# Antibody side-chain swaps against an HMA domain

Target, an HMA domain-containing protein from Actinomycetota: MEMTLETTLKITGMHCQSCAQRLSQRLERRDGVIKADVDVAGTAKVRYDENRVNAEQLGQVVCTAGFELV

Starting antibody Fv: VH: QVQLVQSGAEVKKPGSSVKVSCRASGGTSSNYTISWVRQAPGQGLEWMGGIFLGSGTAHYAQKFQGRVTITADASTSTAYMELSSLRSEDTAVYYCARTELYDPDDSEYHPRGLAYWGQGTLVTVSS VL: AIRMTQSPSSVSASVGDRVTITCRASQSISSLLAWYQQKPGKAPKLLIYSASYLESGVPSRFSGSGSGTDFTLTISSLQPEDFATYYCQQTFYALRTFGPGTKVDIK

Computed backbone of the complex, before any changes:
Amino acid sequence: MEMTLETTLKITGMHCQSCAQRLSQRLERRDGVIKADVDVAGTAKVRYDENRVNAEQLGQVVCTAGFELV
Amino acid sequence: QVQLVQSGAEVKKPGSSVKVSCRASGGTSSNYTISWVRQAPGQGLEWMGGIFLGSGTAHYAQKFQGRVTITADASTSTAYMELSSLRSEDTAVYYCARTELYDPDDSEYHPRGLAYWGQGTLVTVSS
Amino acid sequence: AIRMTQSPSSVSASVGDRVTITCRASQSISSLLAWYQQKPGKAPKLLIYSASYLESGVPSRFSGSGSGTDFTLTISSLQPEDFATYYCQQTFYALRTFGPGTKVDIK
Repeated sequence: MEMTLETTLKITGMHCQSCAQRLSQRLERRDGVIKADVDVAGTAKVRYDENRVNAEQLGQVVCTAGFELV
Repeated sequence: QVQLVQSGAEVKKPGSSVKVSCRASGGTSSNYTISWVRQAPGQGLEWMGGIFLGSGTAHYAQKFQGRVTITADASTSTAYMELSSLRSEDTAVYYCARTELYDPDDSEYHPRGLAYWGQGTLVTVSS
Repeated sequence: AIRMTQSPSSVSASVGDRVTITCRASQSISSLLAWYQQKPGKAPKLLIYSASYLESGVPSRFSGSGSGTDFTLTISSLQPEDFATYYCQQTFYALRTFGPGTKVDIK
């Protein structure tokens, strides 16, 4: 049974659309991520399969992309 | 290379405020965070808050919420920390420290901690 | 806020000893932890970032490991200049938190 969750990550350190797009791409490359809608104003709404990835791992993607979780 | 130079030592009375400056030189980017960290005599490091220079967004540790204000002036590459309603237990060395935020193309970035530190500013609160 | 603890609070060791310091977070911080060295009267110095990455110029006798909530700093062969206090810091959230520190005395 596929279980999908959605979380909103609050993020600082973004200040351009290309930054937001790269973060969206990095999140969407992570196994288990279905969609990542990143707003340059500081949010990432992520839909994911909880059996393949968890919120902590999504937070790690944000940090390794050069941004900070709020 | 990146250098952080802080304003000089201050002696303050209880109930007053102090504003410490931190001027960054070197480096080529506004894509960094300045943190403020204090250390009372004989005590450990205490993170007070930080500011992202790109947007001017500041965050504060709960203990200091309501008493600390962190600001930045990008035109002078200077961050400021203002602590109000001073008490004797606020006597400490106050450090600024800088973290680079960087997104290398196709390479995994490993967030560095506080890689660059100012020299510290002693603030003494006495009656 | 994430609480950080360290153990031991202090240790006395001889030159050449292996010293291990642990750091625990109150919730998972992935591998986003930094270690700092501070000598009396000086600003702290970054040693390790992201749990296991050695900052440039730091001797290779320092190493870090761990993920989740449990982290370790190891000095493989203690030197006289390693007399200092060592702090961990979680870097997962913008609201940073330091550990209380571990004092290393060399005998």

Residues are numbered sequentially along each chain; antibody positions are marked heavy or light, and all others belong to the target. The site comprised a helical face from E56 to A65, the C-terminal stretch G66 to V70, and the T12 to C16 loop with the helix after it. Initially, the light chain covered E56, G59, Q60, C63 and L69 and formed a salt bridge with E68, while the heavy chain reached G13, R26, C63, T64, G66, E68 and V70.

All structures and binding outcomes here were computed, not measured. Each candidate was built from and compared with the baseline, the best design up to that point.

## Polar contacts with E68 and the helix

The swap light R96->S was predicted to weaken binding greatly. The arginine had formed the salt bridge with E68, which a short, neutral serine cannot replace. The candidate could not be placed reliably on the target, suggesting that this charge pair helped anchor the complex.

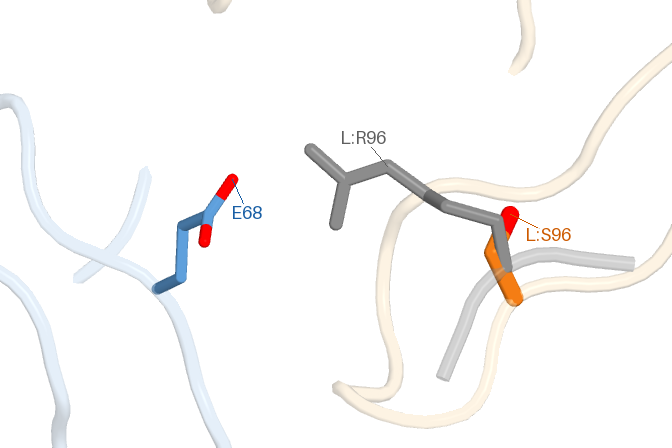
Light R96->S near target E68, overlaid on the baseline pose, with the old side chain gray, the new one orange and the target blue. Each close-up shows one of several predicted models, with close polar atoms joined by dashes; a bond that most other predictions lack is treated as absent in the text.

With light S30->H, the modelled interface deteriorated. Serine had touched and hydrogen-bonded to E56 and Q60, whereas histidine only rested against Q60. The imidazole apparently gave up polar contacts without adding enough packing in return.

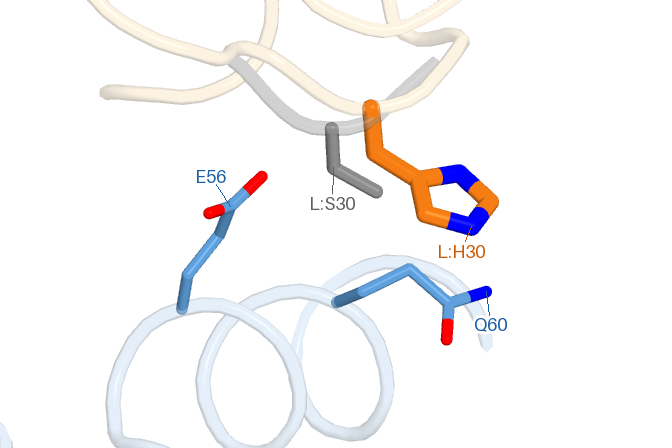
Light S30->H beside target E56 and Q60.

Heavy N31->S together with light R96->N was predicted to weaken binding sharply, and no dependable binding mode emerged. Heavy N31 had only grazed G13 and H15, while light R96 had paired with E68. Losing that charge again was the likelier cause, although the swaps were not separated.

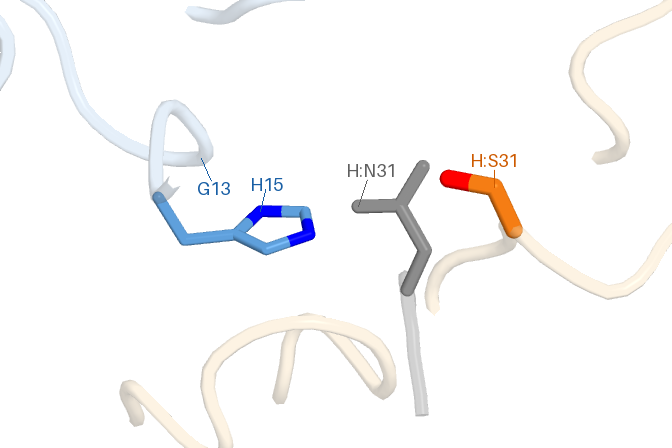
Heavy N31->S beside target G13 and H15.

## Nonpolar packing by the CDR3 loops

The modelled interface deteriorated severely under heavy L101->V and light Y93->S. The leucine had lain against E68 and the tyrosine against L69. Both replacements were smaller and may have left the C-terminal stretch poorly covered, but the orientation became uncertain and neither swap could be blamed individually.

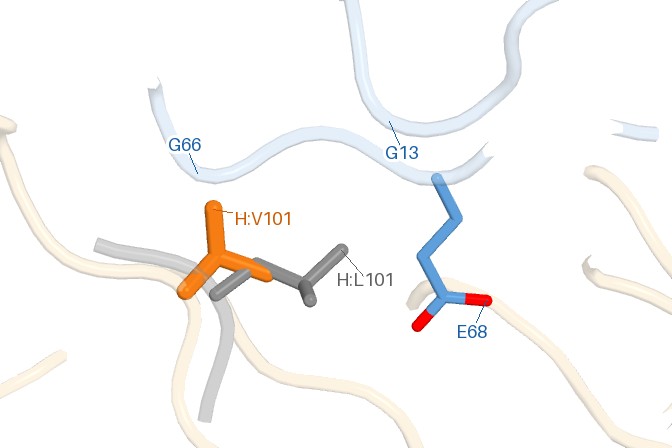
Heavy L101->V with target G13, G66 and E68.

Heavy Y109->S was predicted to weaken binding. The ring had covered T64 and G66 at the end of the helix, while serine scarcely reached T64. Glycine leaves its backbone exposed, so a broad, flat side chain probably suited this surface better.

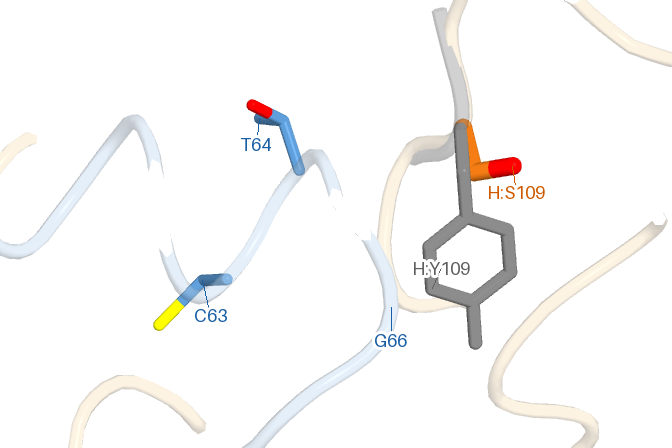
Heavy Y109->S with target C63, T64 and G66.

For heavy P111->S, the predicted loss of binding strength was large. Proline had sat against C63 and T64, and without it the complex had no reliable arrangement. Serine offers less nonpolar surface and frees the backbone, so lost packing and a looser loop were both plausible causes.

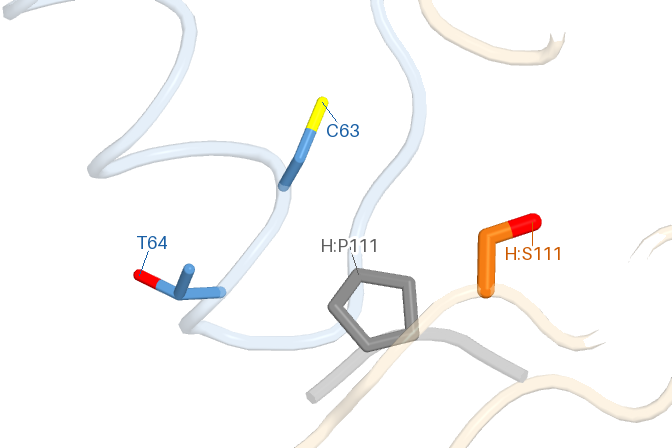
Heavy P111->S beside target C63 and T64.

## The helix and the C-terminal stretch

Combining heavy S107->L with light S30->F was predicted to strengthen binding, and this candidate became the baseline. Heavy S107 had brushed R26, and the leucine made no consistent contact. Light F30 exchanged serine's hydrogen bonds for packing across E56, Q57 and Q60; light F92 also gained C63, while light S28 lost its bond to E56. The contacts pointed to the phenyl ring, which can lie on the methylene groups of these polar residues, but this candidate alone could not assign the credit.

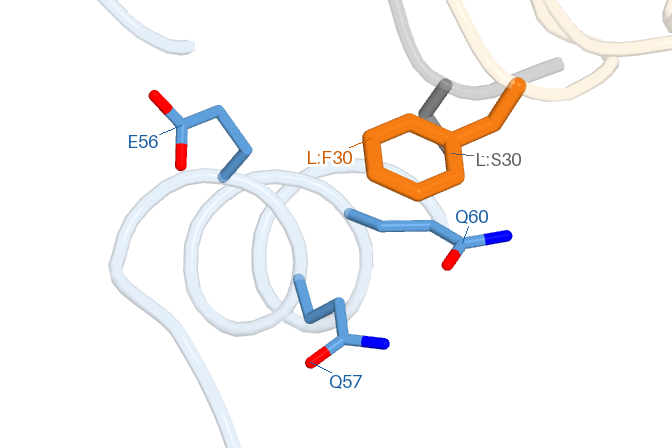
Light S30->F with target E56, Q57 and Q60.

Light A94->V made the modelled interface deteriorate. The main-chain hydrogen bond with L69 survived, and valine added contacts with E68, L69 and V70. The extra contact brought no benefit, perhaps because a branched side chain crowded the closely paired backbones.

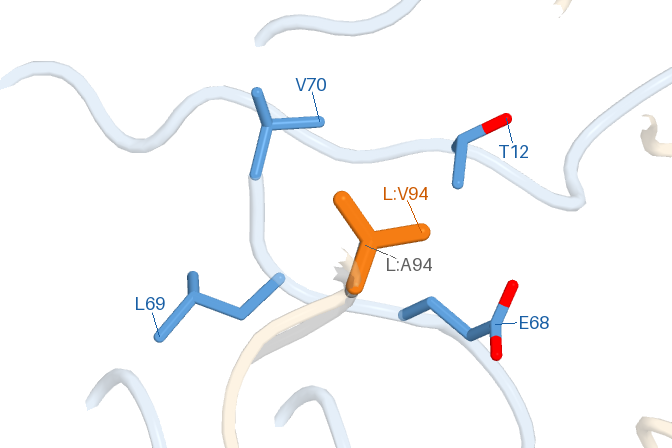
Light A94->V with target T12, E68, L69 and V70.

A much weaker interaction was predicted for light F92->D. Phenylalanine had filled a nonpolar patch formed by G59, C63 and L69, and the aspartate candidate found no well-defined position. Burying a carboxylate there, close to acidic E56, was probably costly.

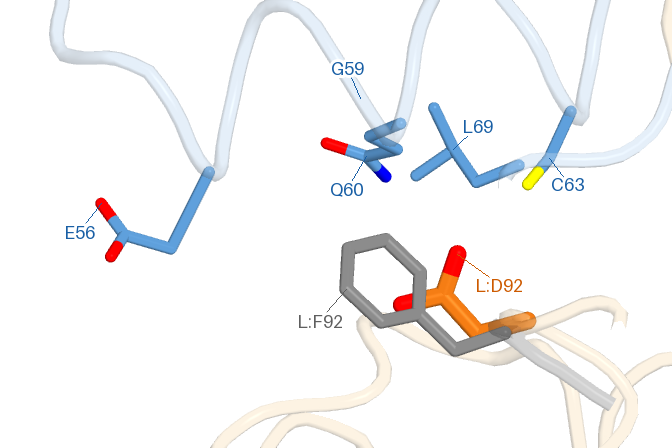
Light F92->D, overlaid on the baseline pose, with target E56, G59, Q60, C63 and L69.

## The heavy-chain loops and their surroundings

The modelled interface improved with heavy L114->F, which was carried forward. Neither side chain touched the target consistently, and the only added contact was between light A94 and E68. Better support for heavy CDR3 was possible, but the contacts did not explain the gain.

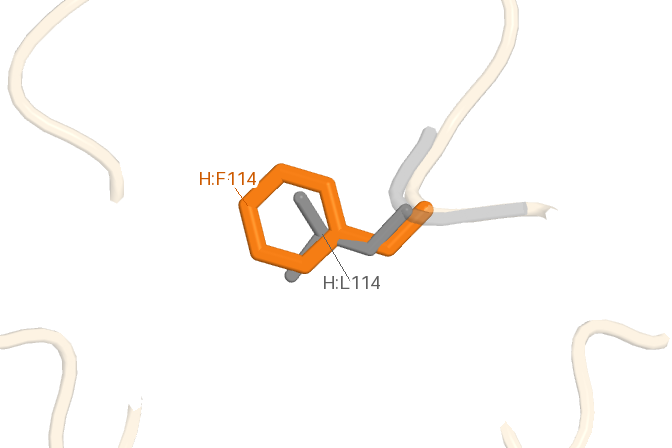
Heavy L114->F, with no target residue close enough to be drawn.

Heavy Y109->F paired with light L32->R was predicted to weaken binding substantially. The heavy-chain ring still covered G66, and the arginine kept leucine's contact with C63 while adding a hydrogen bond to T64. However, heavy F52 lost H15 and light F30 lost Q57. A long, charged side chain may have fitted poorly over C63, though the missing tyrosine hydroxyl could also have mattered.

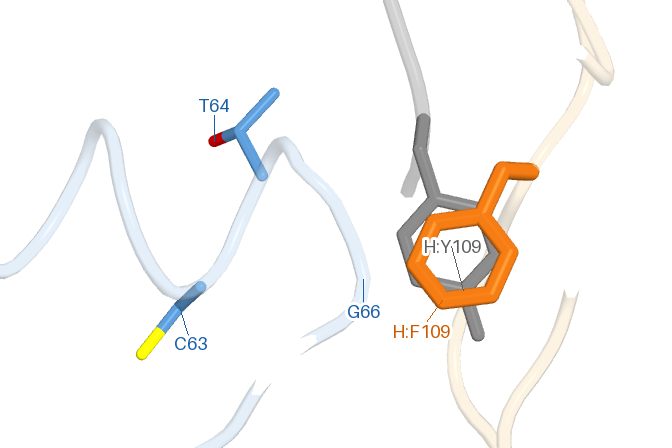
Heavy Y109->F with target C63, T64 and G66.

With heavy N31->D and heavy P104->L, the modelled interface deteriorated markedly. Aspartate preserved the hydrogen bond to H15, and leucine just reached R26 where the baseline proline had made no stable contact. Heavy F52 again lost H15. These small changes did not account for the size of the decline; the new charge or a more flexible loop may have contributed.

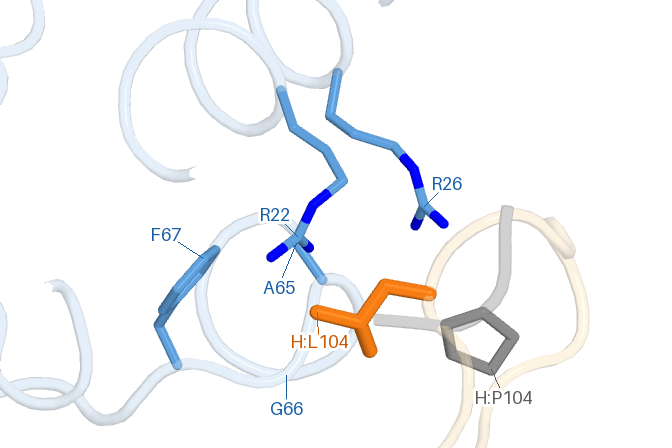
Heavy P104->L with target R22, R26, A65, G66 and F67.

Heavy T33->I was also predicted to weaken binding greatly. Threonine had only skimmed E68, whereas isoleucine pressed on it and the antibody shifted. Heavy F52 moved from H15 to T12 and E68, and heavy S55 reached H15, while heavy L101 left E68 and heavy Y109 left G66. Nonpolar bulk beside the carboxylate seemed to displace the surrounding contacts.

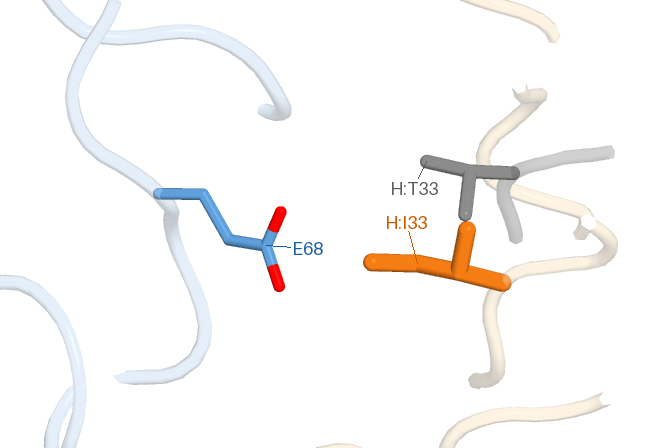
Heavy T33->I beside target E68.

## Light CDR1, light CDR3 and heavy CDR1

Light A94->G was predicted to weaken binding. The backbone bond with L69 remained, but alanine's contact with E68 disappeared, as did that of heavy F52 with H15. Taken with the valine result, this suggested that a methyl group gave useful packing and backbone restraint without crowding.

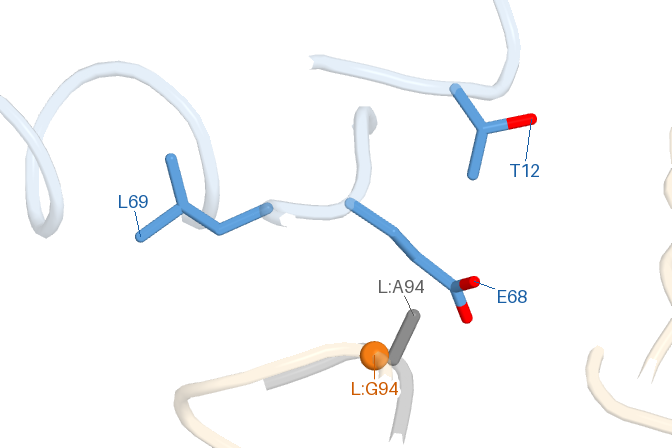
Light A94->G with target T12, E68 and L69.

The modelled interface deteriorated strongly when heavy E108->S accompanied light F30->I. Heavy position 108 made no lasting target contact in either form. Isoleucine kept E56 and Q60 but missed Q57, consistent with a branched side chain covering less helix than a ring. An indirect effect of the heavy-chain swap could not be excluded.

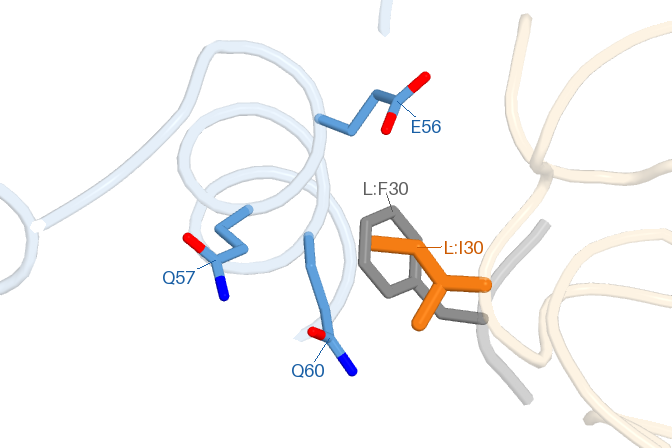
Light F30->I with target E56, Q57 and Q60.

Light Y93->R was predicted to strengthen binding and entered the baseline. Arginine retained tyrosine's packing on L69 and added a hydrogen bond to the backbone of V70, although light A94 lost contact with E68. Its aliphatic stem and positive tip plausibly suited a leucine next to the target's C-terminus.

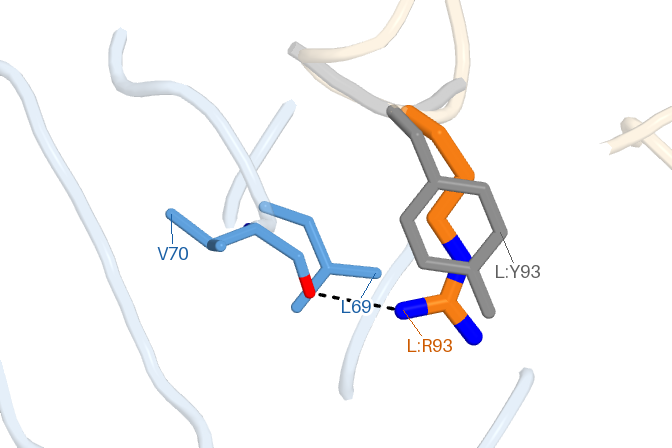
Light Y93->R beside target L69 and V70.

Under heavy N31->P, the modelled interface deteriorated. Proline still touched H15 but lacked the hydrogen bond that asparagine made to the G13 backbone in this baseline. Heavy Y102 also lost its packing and backbone bond with G66. New contacts from heavy H59 to T12, heavy Y109 to T64 and light A94 to V70 apparently did not compensate.

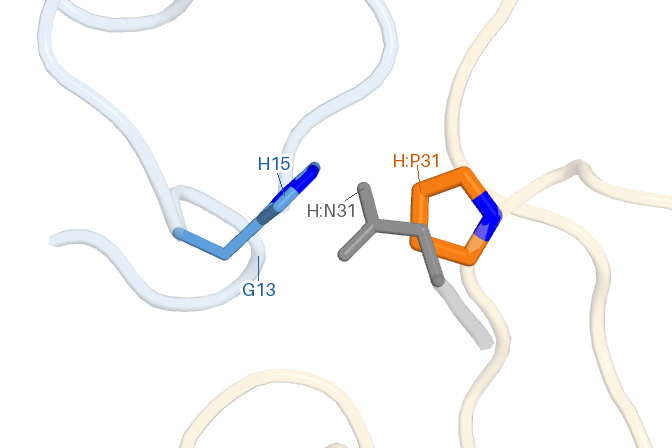
Heavy N31->P beside target G13 and H15.

Reverting light F30->S was predicted to weaken binding considerably. Serine recovered its hydrogen bonds to E56 and Q60, light S28 bonded to E56 again, and heavy Y109 and P111 regained T64 and C63, respectively. However, Q57 was uncovered, heavy F52 lost M14, and heavy Y102 no longer lay against G66 and F67. Because heavy L107 stayed in place, this candidate isolated the value of the phenyl ring.

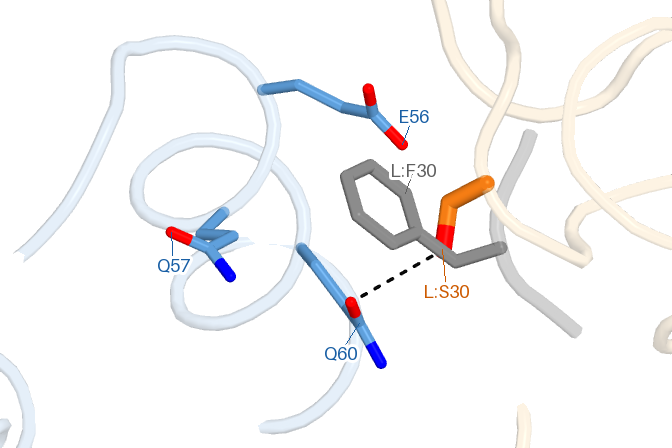
Light F30->S with target E56, Q57 and Q60.

## The resulting interface and the target's preferences

The best design carried heavy S107->L, heavy L114->F, light S30->F and light Y93->R. It was predicted to bind much more strongly than the starting antibody, with a confidently modelled interface.

Its sequence: VH: QVQLVQSGAEVKKPGSSVKVSCRASGGTSSNYTISWVRQAPGQGLEWMGGIFLGSGTAHYAQKFQGRVTITADASTSTAYMELSSLRSEDTAVYYCARTELYDPDDLEYHPRGFAYWGQGTLVTVSS VL: AIRMTQSPSSVSASVGDRVTITCRASQSIFSLLAWYQQKPGKAPKLLIYSASYLESGVPSRFSGSGSGTDFTLTISSLQPEDFATYYCQQTFRALRTFGPGTKVDIK

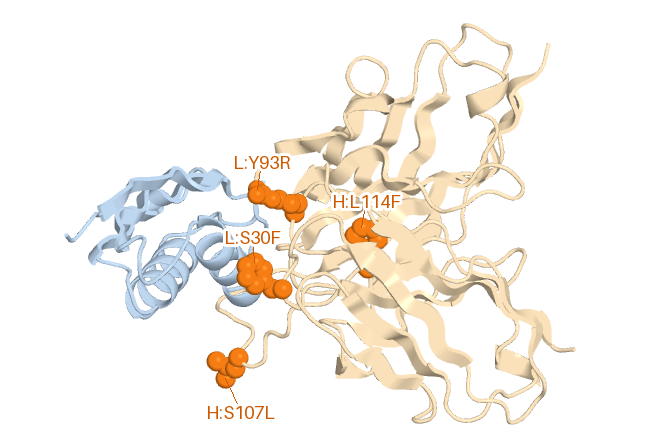
The whole final complex, with the target pale blue, the antibody pale orange and side chains that differ from the start as orange spheres.

On the helix, the predictions favored broad nonpolar coverage: phenylalanine at light 30 over E56, Q57 and Q60, phenylalanine at light 92 over G59, C63 and L69, proline at heavy 111, and an aromatic ring at heavy 109 over G66. Along the C-terminal stretch, they favored arginine at light 96 for E68, arginine at light 93 for L69 and the V70 backbone, and alanine at light 94, whose main chain paired with L69.

In the heavy chain, the preferred residues included a small polar threonine at 33, which hydrogen-bonded to E68 in the best design, and asparagine at 31 beside G13 and H15. Heavy F52 over G13 to H15 and heavy Y102 along G66 and F67 extended the interface but were never varied. Phenylalanine at heavy 114 helped without direct contact, while the separate contribution of heavy L107 remained unknown.

The predictions disfavored removing the charge opposite E68, placing an acid on the C63 patch, replacing the packing rings with serine, and adding branched bulk at heavy 33 or light 94. Extra contacts alone did not ensure stronger predicted binding, particularly when neighboring loops lost their own.